Client: The target is a pyridoxamine 5'-phosphate oxidase family protein from an unclassified Bdellovibrio: MKPHHGQIGAMNETEALKLMEENRFAHLACHNRDDIYLVPISYICTDGFIYSHSESGRKIDIMRKNPHVCVQVEKIEDYSHWKSVIAWGDFEELHGYEANEAMRLLLKKVSEESGAPRLSSLGLDMAAQLESAIIYRIKIKKVTGRFESSNPTSVNL

The starting antibody Fv is: VH: DVKLQESGGGSVKLGGSLKLSCVVSGFTKLLRSMSWVRQTPEKRLELVAVINSTGDYTYYPDNVKGRFTISRDNAENTLYLQMSSLKSEDTALYYCARIGPLDSDDNYWGQGTSVTVSS VL: DIQLTQSPASLAVSLGQRATISCRASQSLIPLLKIYAHWYQHKPGQPPKLLIKYNKQLLSGVPARFSGSGSGTDFTLNIHPVEEEDTATYYCQHLDFNLPTFGGGTKLEIK

Here is the predicted structure of the unmutated complex.
């Protein structure tokens, strides 16, 4: 059985960043020497940064030692219709007012998606998590994207 | 050496349209959210519009929503504001600005372009 | 959304004295998040100039006679000693990440 006439193309930087900004879940890859670690993260991408939060643990320990990471997001409709973006960047742990503004961004997203008043139970749970969380960002240095579709000249994958 | 330069202001009749431009130099790529802010004759500073780095998210306060459209051309490092259905309340000095959330040195304003709406 | 109320609307101060400008923010429903005020000076024919970020941090090149203070929802800009060149309109500003909100402004004149 022959596959359909799908074609694989490259996304330009703006298209790749749009996919990053549209999504909220990704996989983060970090390493230190032979210690390779790949885990899911929730995030917000804006202004050339990926913002997220974490509990202490292996991911954070690795990134504190080696801040060079990559983040992958994908959108898969079927075997012949998919997009995949990889962003490379540097981990930076946030403190003080920078962490406060990042927490504001993260909580604003939850509030908007819930449609509730600003004191939803989900928003309060998130605020409690963020109070003790490690707030971090990844400065995007490079982003690439690939796709397959029936019409590879379409810029709206 | 970041510089922002607005253009396209002028006099226009009630209900008219006008397109403002802002050319940004000193960045290789304009990967930042950008804003239009206006100063009214009463010396109030008001947010007019915000656009994110890729141009797929915009924000407008209620008094301009539906009448104004912010857009950007990242290849040309240029920001735009299309204004339509202009009212006398839209008379102001319009600034393009980068008002950054996290970096102390990420605050840049143009010189402004004047818009006068007359009956 | 956070609203900013500035007072006074105008202020006349003798040369060499102290000017005090107040800014009050509406209460946030998320007490974990701190509210910060940023202060701008705006002179005719010039763009607004950021003087103070995050309540009290002076921008490079801003004279030490400018100072900011405050916490919670109440913030203050002080100018001491006031000089002739300080004639301007002053704005407090809150930044919801990339969405600025400005106070109504305070016009400072030297009498």

Consultant: Every structure and outcome here comes from prediction, and no affinity has been measured.

Client: With each chain numbered sequentially, H: and L: marking the antibody and target residues unprefixed, how does H:D56S + L:F97D fare? H:Asp56 rests on Lys18 near Glu21 and Glu22, and L:Phe97 against Thr46, Tyr51 and Leu105.

Consultant: It outperforms the start in silico and becomes the parent sequence. H:Ser56 keeps Lys18, while L:Asp97 meets Arg104 and Lys108 and forms a salt bridge with Arg118. Removing an acid near glutamates and adding one among basic residues may both help.

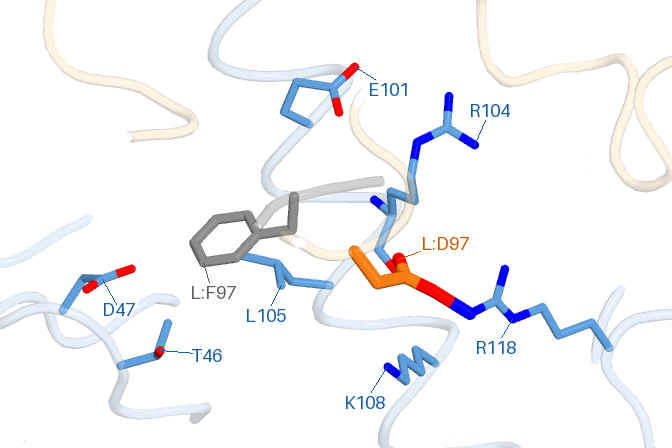
L:F97D near Arg104, Lys108 and Arg118, with the old side chain gray, the new orange and target residues blue. In every panel, a dashed line is a polar contact in that particular model; only those that persist from model to model count as bonds in the text.

Client: What about L:L33N + L:Y36L? L:Leu33 lies against Met103, Arg104 and Leu107, and L:Tyr36 against Tyr97 and Asn100.

Consultant: This candidate ranks far lower. L:Asn33 finds no stable partner, L:Leu36 touches Tyr97 and Glu101, and the antibody shifts, losing hydrogen bonds to Glu21. Asparagine probably suits that largely nonpolar patch poorly.

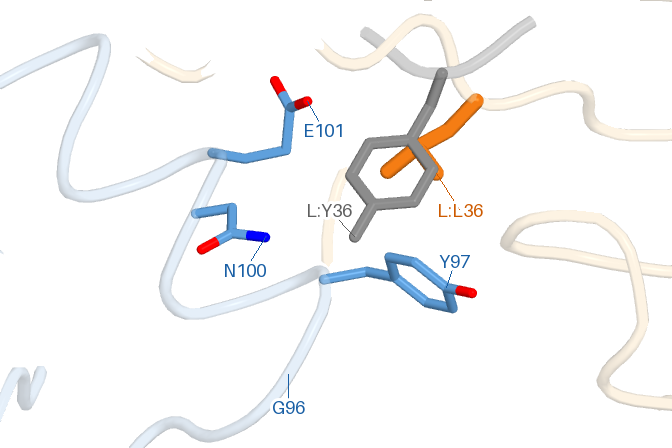
L:Y36L beside Tyr97, Asn100 and Glu101.

Client: And H:N52L + H:S56R? H:Asn52 hydrogen-bonds to Glu21, and H:Ser56 touches Lys18.

Consultant: By the model, it is much less likely to bind. No reliable placement emerges, so contacts cannot explain it, though leucine's side chain cannot hydrogen-bond and arginine might crowd Lys18.

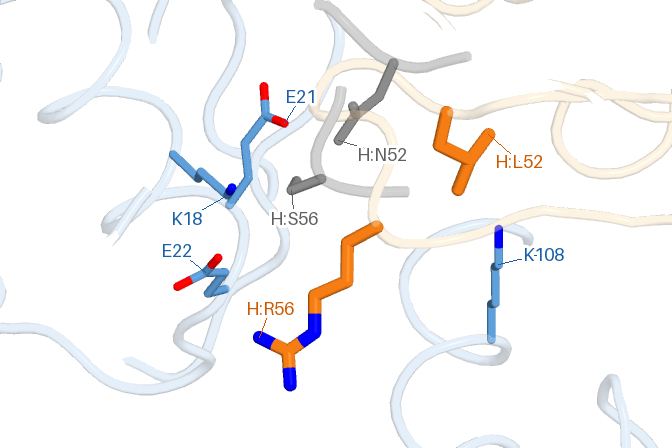
H:N52L + H:S56R with Lys18, Glu21 and Glu22.

Client: How about H:T54A + H:L102I? H:Thr54 contacts Thr14, Leu17 and Lys18 and hydrogen-bonds to Glu21; H:Leu102 touches Tyr51 and Glu101.

Consultant: The pair is computed to be favorable and is carried forward. H:Ala54 keeps Leu17 and Lys18 and bonds to Glu21 through its backbone, so the hydroxyl seems dispensable. H:Ile102 adds Glu98 and Ala102, perhaps fitting more snugly.

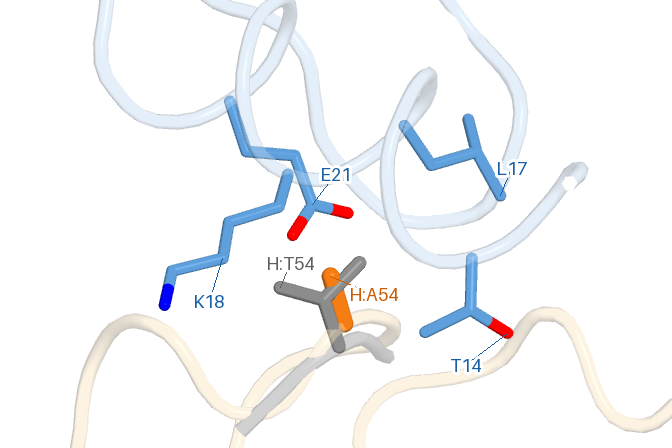
H:T54A beside Leu17, Lys18 and Glu21.

Client: What of H:A54L + L:Y54F + L:H94W? H:Ala54 sits as described, L:Tyr54 meets Tyr97 and Glu101, and L:His94 grazes Arg104.

Consultant: It ranks about level, so the parent sequence stays. L:Phe54 keeps both partners, L:Trp94 leans on Arg104, and H:Leu54 packs against Glu21. However, H:Ala54's and H:Asn52's hydrogen bonds to Glu21 disappear, possibly cancelling the added packing.

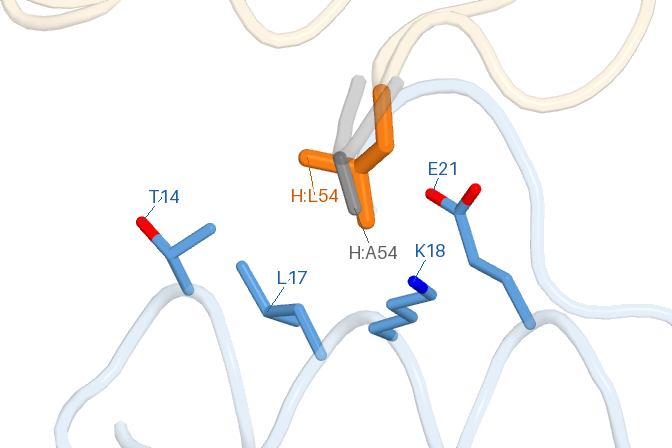
H:A54L beside Leu17, Lys18 and Glu21.

Client: Consider H:L31K + L:L33I + L:N98E. H:Leu31 brushes Leu17, Asp47 and Gly48, L:Leu33 covers Met103, Arg104 and Leu107, and L:Asn98 hydrogen-bonds to Thr46.

Consultant: The candidate underperforms heavily in silico. H:Lys31 gains a salt bridge to Glu13, but L:Ile33 loses Leu107, and L:Glu98, still bonded to Thr46, brings negative charge near Asp47. Lost packing and repulsion could both contribute.

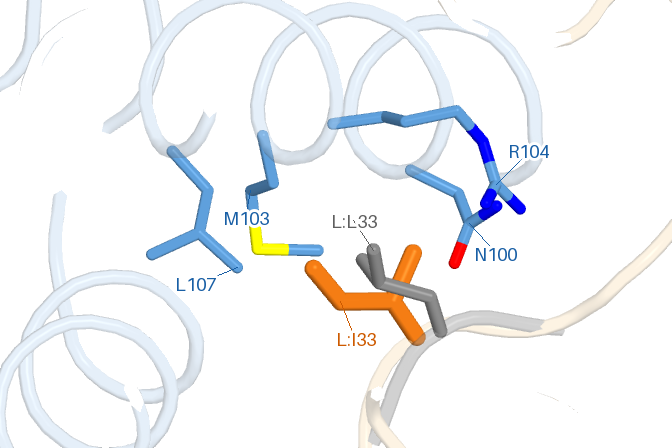
L:L33I with Met103, Arg104 and Leu107.

Client: And H:K29H + H:S56A + H:D103Q? H:Lys29 pairs with Glu13, H:Ser56 touches Lys18 and Glu22, and H:Asp103 pairs with Arg137 while close to Glu98.

Consultant: It ranks higher and becomes the parent sequence. Both salt bridges go, with H:His29 and H:Gln103 making no lasting contact. H:Ala56 adds Glu21, and H:Pro101 settles against Thr46, Asp47 and Leu105. Closer packing and less repulsion from Glu98 may outweigh the lost bridges.

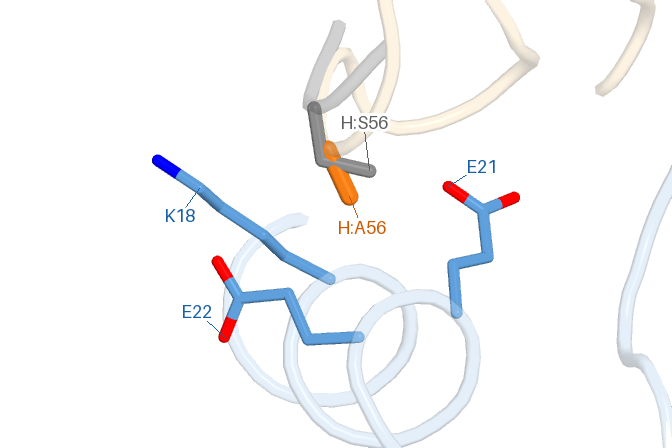
H:S56A beside Lys18, Glu21 and Glu22.

Client: What happens with H:R32S + L:I35S? The old residues only skim Asp47 and Arg104, respectively.

Consultant: They are computed to be strongly unfavorable. The serines skim the same partners, so direct contacts explain little. Elsewhere H:Arg98 loses its salt bridge to Asp47, suggesting that the original side chains may support loop shape.

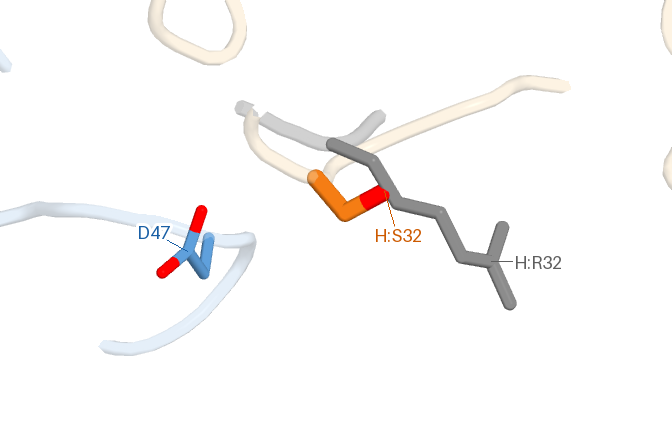
H:R32S near Asp47.

Client: How does H:L30F + H:N52S + H:Y57F + L:K34T do? H:Leu30 has no regular partner, H:Asn52 bonds to Glu21, H:Tyr57 grazes Lys108 and Glu112, and L:Lys34's backbone bonds to Asn100 and Arg104.

Consultant: By the model, it is more likely to bind, and all four are kept. H:Ser52 and L:Thr34 preserve those bonds, H:Phe30 stays unengaged, and H:Phe57 lies against Glu21 and Glu22. The backbones of H:Ser53 and H:Ala56 now bond to Glu21 too. That tighter network may explain the gain, though no substitution is isolated.

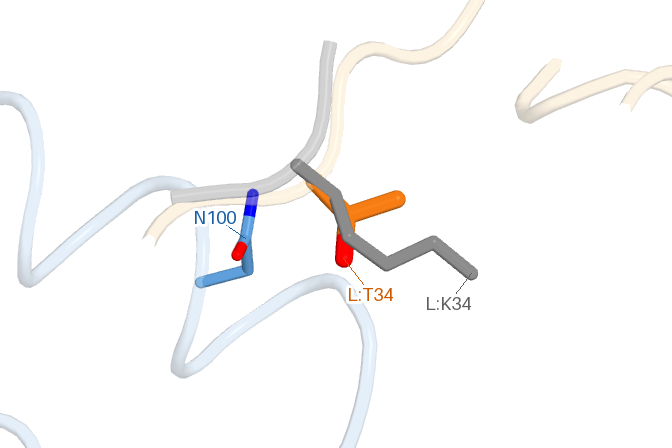
L:K34T beside Asn100.

Client: What about H:A56S + L:L32R? H:Ala56 touches Lys18 and Glu21, bonding to the latter through its backbone, and L:Leu32 rests on Ala127.

Consultant: This ranks lower. H:Ser56 still bonds to Glu21 but leaves Lys18, and L:Arg32 trades Ala127 for a salt bridge with Glu131. An exposed ion pair may not repay the lost packing.

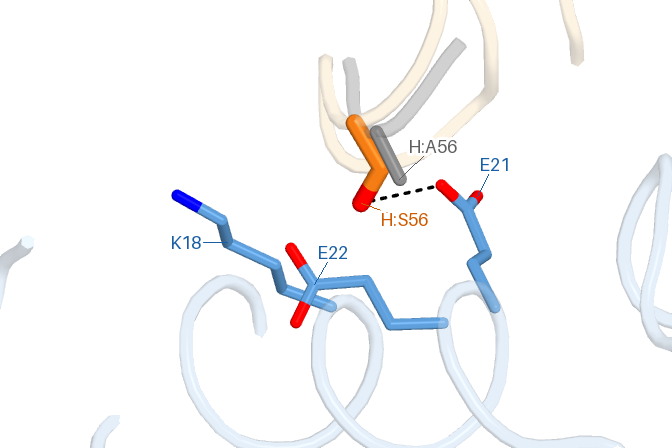
H:A56S with Lys18, Glu21 and Glu22.

Client: And H:S53H + L:I35P? H:Ser53 bonds to Glu21 and Asp47's backbone, while L:Ile35 just reaches Arg104.

Consultant: It underperforms by a wide margin in silico. H:His53 adds contacts around Glu21, Thr46, Asp47 and Gly48, but L:Pro35 has no consistent partner, and L:Thr34 and L:Tyr36 both lose Asn100. Proline may distort that loop, or histidine may crowd its site.

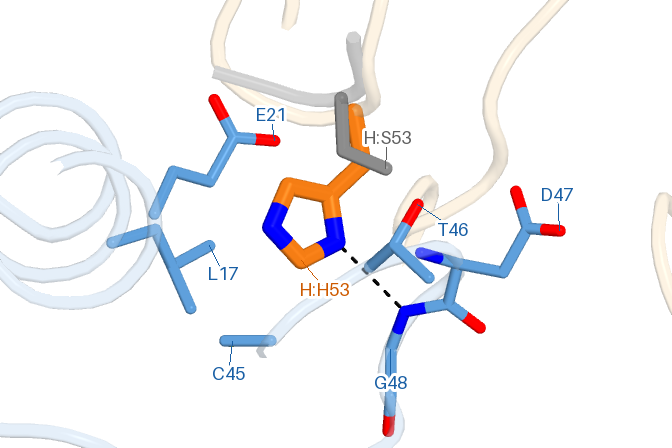
H:S53H among Glu21, Thr46, Asp47 and Gly48.

Client: Take H:P101A + L:L29K + L:L33K + L:Y36F. H:Pro101 contacts Asp47; L:Leu29, Leu119; L:Leu33, Asn100, Met103 and Arg104; and L:Tyr36, Tyr97 and Asn100.

Consultant: The set is computed to be unfavorable. L:Lys33 reaches Glu131 for a salt bridge and L:Phe36 adds Glu101, but L:Lys33 leaves Arg104, L:Lys29 leaves Leu119, and H:Ala101 only brushes Asp47 and Glu101. Reduced nonpolar packing is a plausible cause.

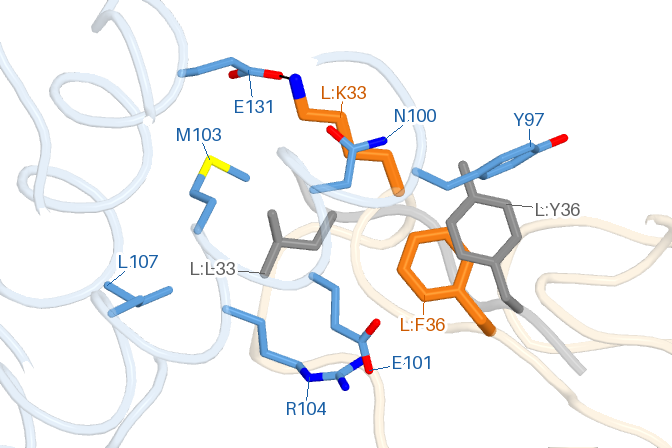
L:L33K + L:Y36F with Tyr97, Asn100, Met103 and Glu131.

Client: What of H:A56S + H:Q103D + L:P31F? H:Ala56 holds Lys18 and Glu21, while H:Gln103 and L:Pro31 have no persistent contacts.

Consultant: By the model, binding is far less likely. H:Asp103 regains Arg137, and L:Phe31 covers Met103, Arg104 and Leu107. Yet H:Ser56 keeps only Lys18, and H:Ser53's backbone and H:Phe57 lose Glu21. Unravelling that network may cost more than the additions supply.

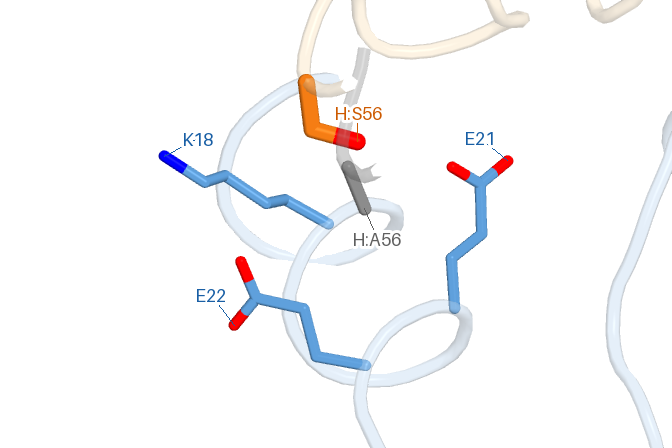
H:A56S near Lys18, Glu21 and Glu22.

Client: And L:L33G + L:N98L? L:Leu33 sits against Asn100, Met103 and Arg104, and L:Asn98 against Leu105.

Consultant: The candidate ranks much lower. L:Leu98 adds Thr46, but L:Gly33 scarcely reaches Arg104. Glycine probably leaves the patch uncovered and loosens the loop.

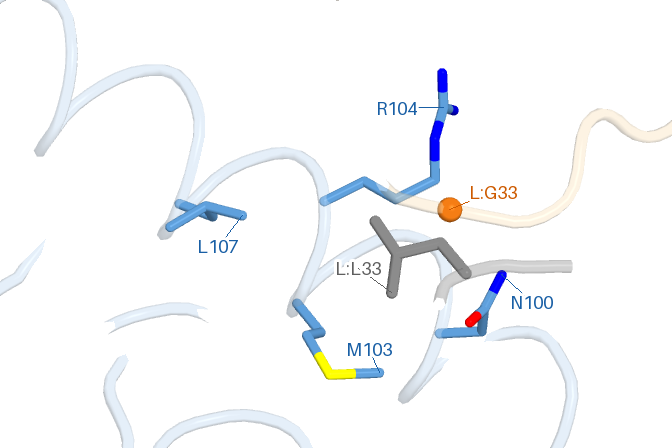
L:L33G with Asn100, Met103 and Arg104.

Client: Which design is best overall?

Consultant: The one completed by H:L30F + H:N52S + H:Y57F + L:K34T, which ranks far above the start and has a confidently predicted interface: VH: DVKLQESGGGSVKLGGSLKLSCVVSGFTHFLRSMSWVRQTPEKRLELVAVISSAGAFTYYPDNVKGRFTISRDNAENTLYLQMSSLKSEDTALYYCARIGPIQSDDNYWGQGTSVTVSS VL: DIQLTQSPASLAVSLGQRATISCRASQSLIPLLTIYAHWYQHKPGQPPKLLIKYNKQLLSGVPARFSGSGSGTDFTLNIHPVEEEDTATYYCQHLDDNLPTFGGGTKLEIK

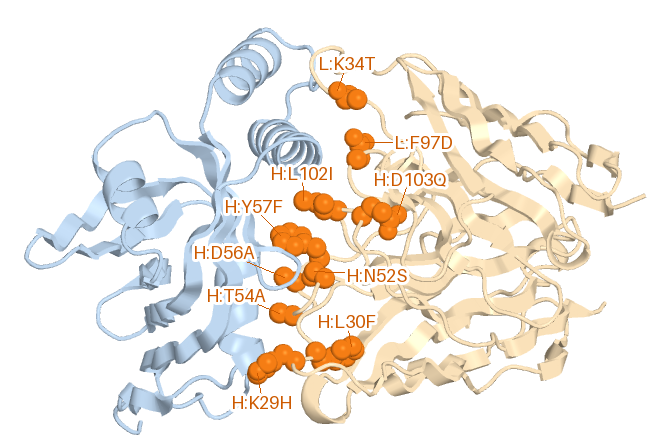
The final complex, with the target pale blue, the binder pale orange and side chains that differ from the start as orange spheres.

Client: So what does this target want?

Consultant: The predictions favor a small-residue loop around Glu21, with H:Ser52, H:Ser53, H:Ala54 and H:Ala56 supplying hydrogen bonds, largely from backbone, and H:Phe57 packing alongside. Asp47 takes H:Ser33's hydrogen bonds and H:Arg98's positive charge, while nonpolar H:Pro101 and H:Ile102 cover Asp47 and Tyr51.

On the light chain, they favor nonpolar L:Leu29, L:Ile30, L:Leu32 and L:Leu33, backbone bonds from L:Thr34, aromatic L:Tyr36 and L:Tyr54 against Tyr97, and acidic L:Asp97 near Lys108 and Arg118. Every candidate replacing L:Leu33 or L:Ile35 ranks lower, though always with other substitutions present. The predictions argue against acids near Glu21 or Asp47, trading packing for exposed salt bridges, and adding contacts at the expense of the Glu21 network.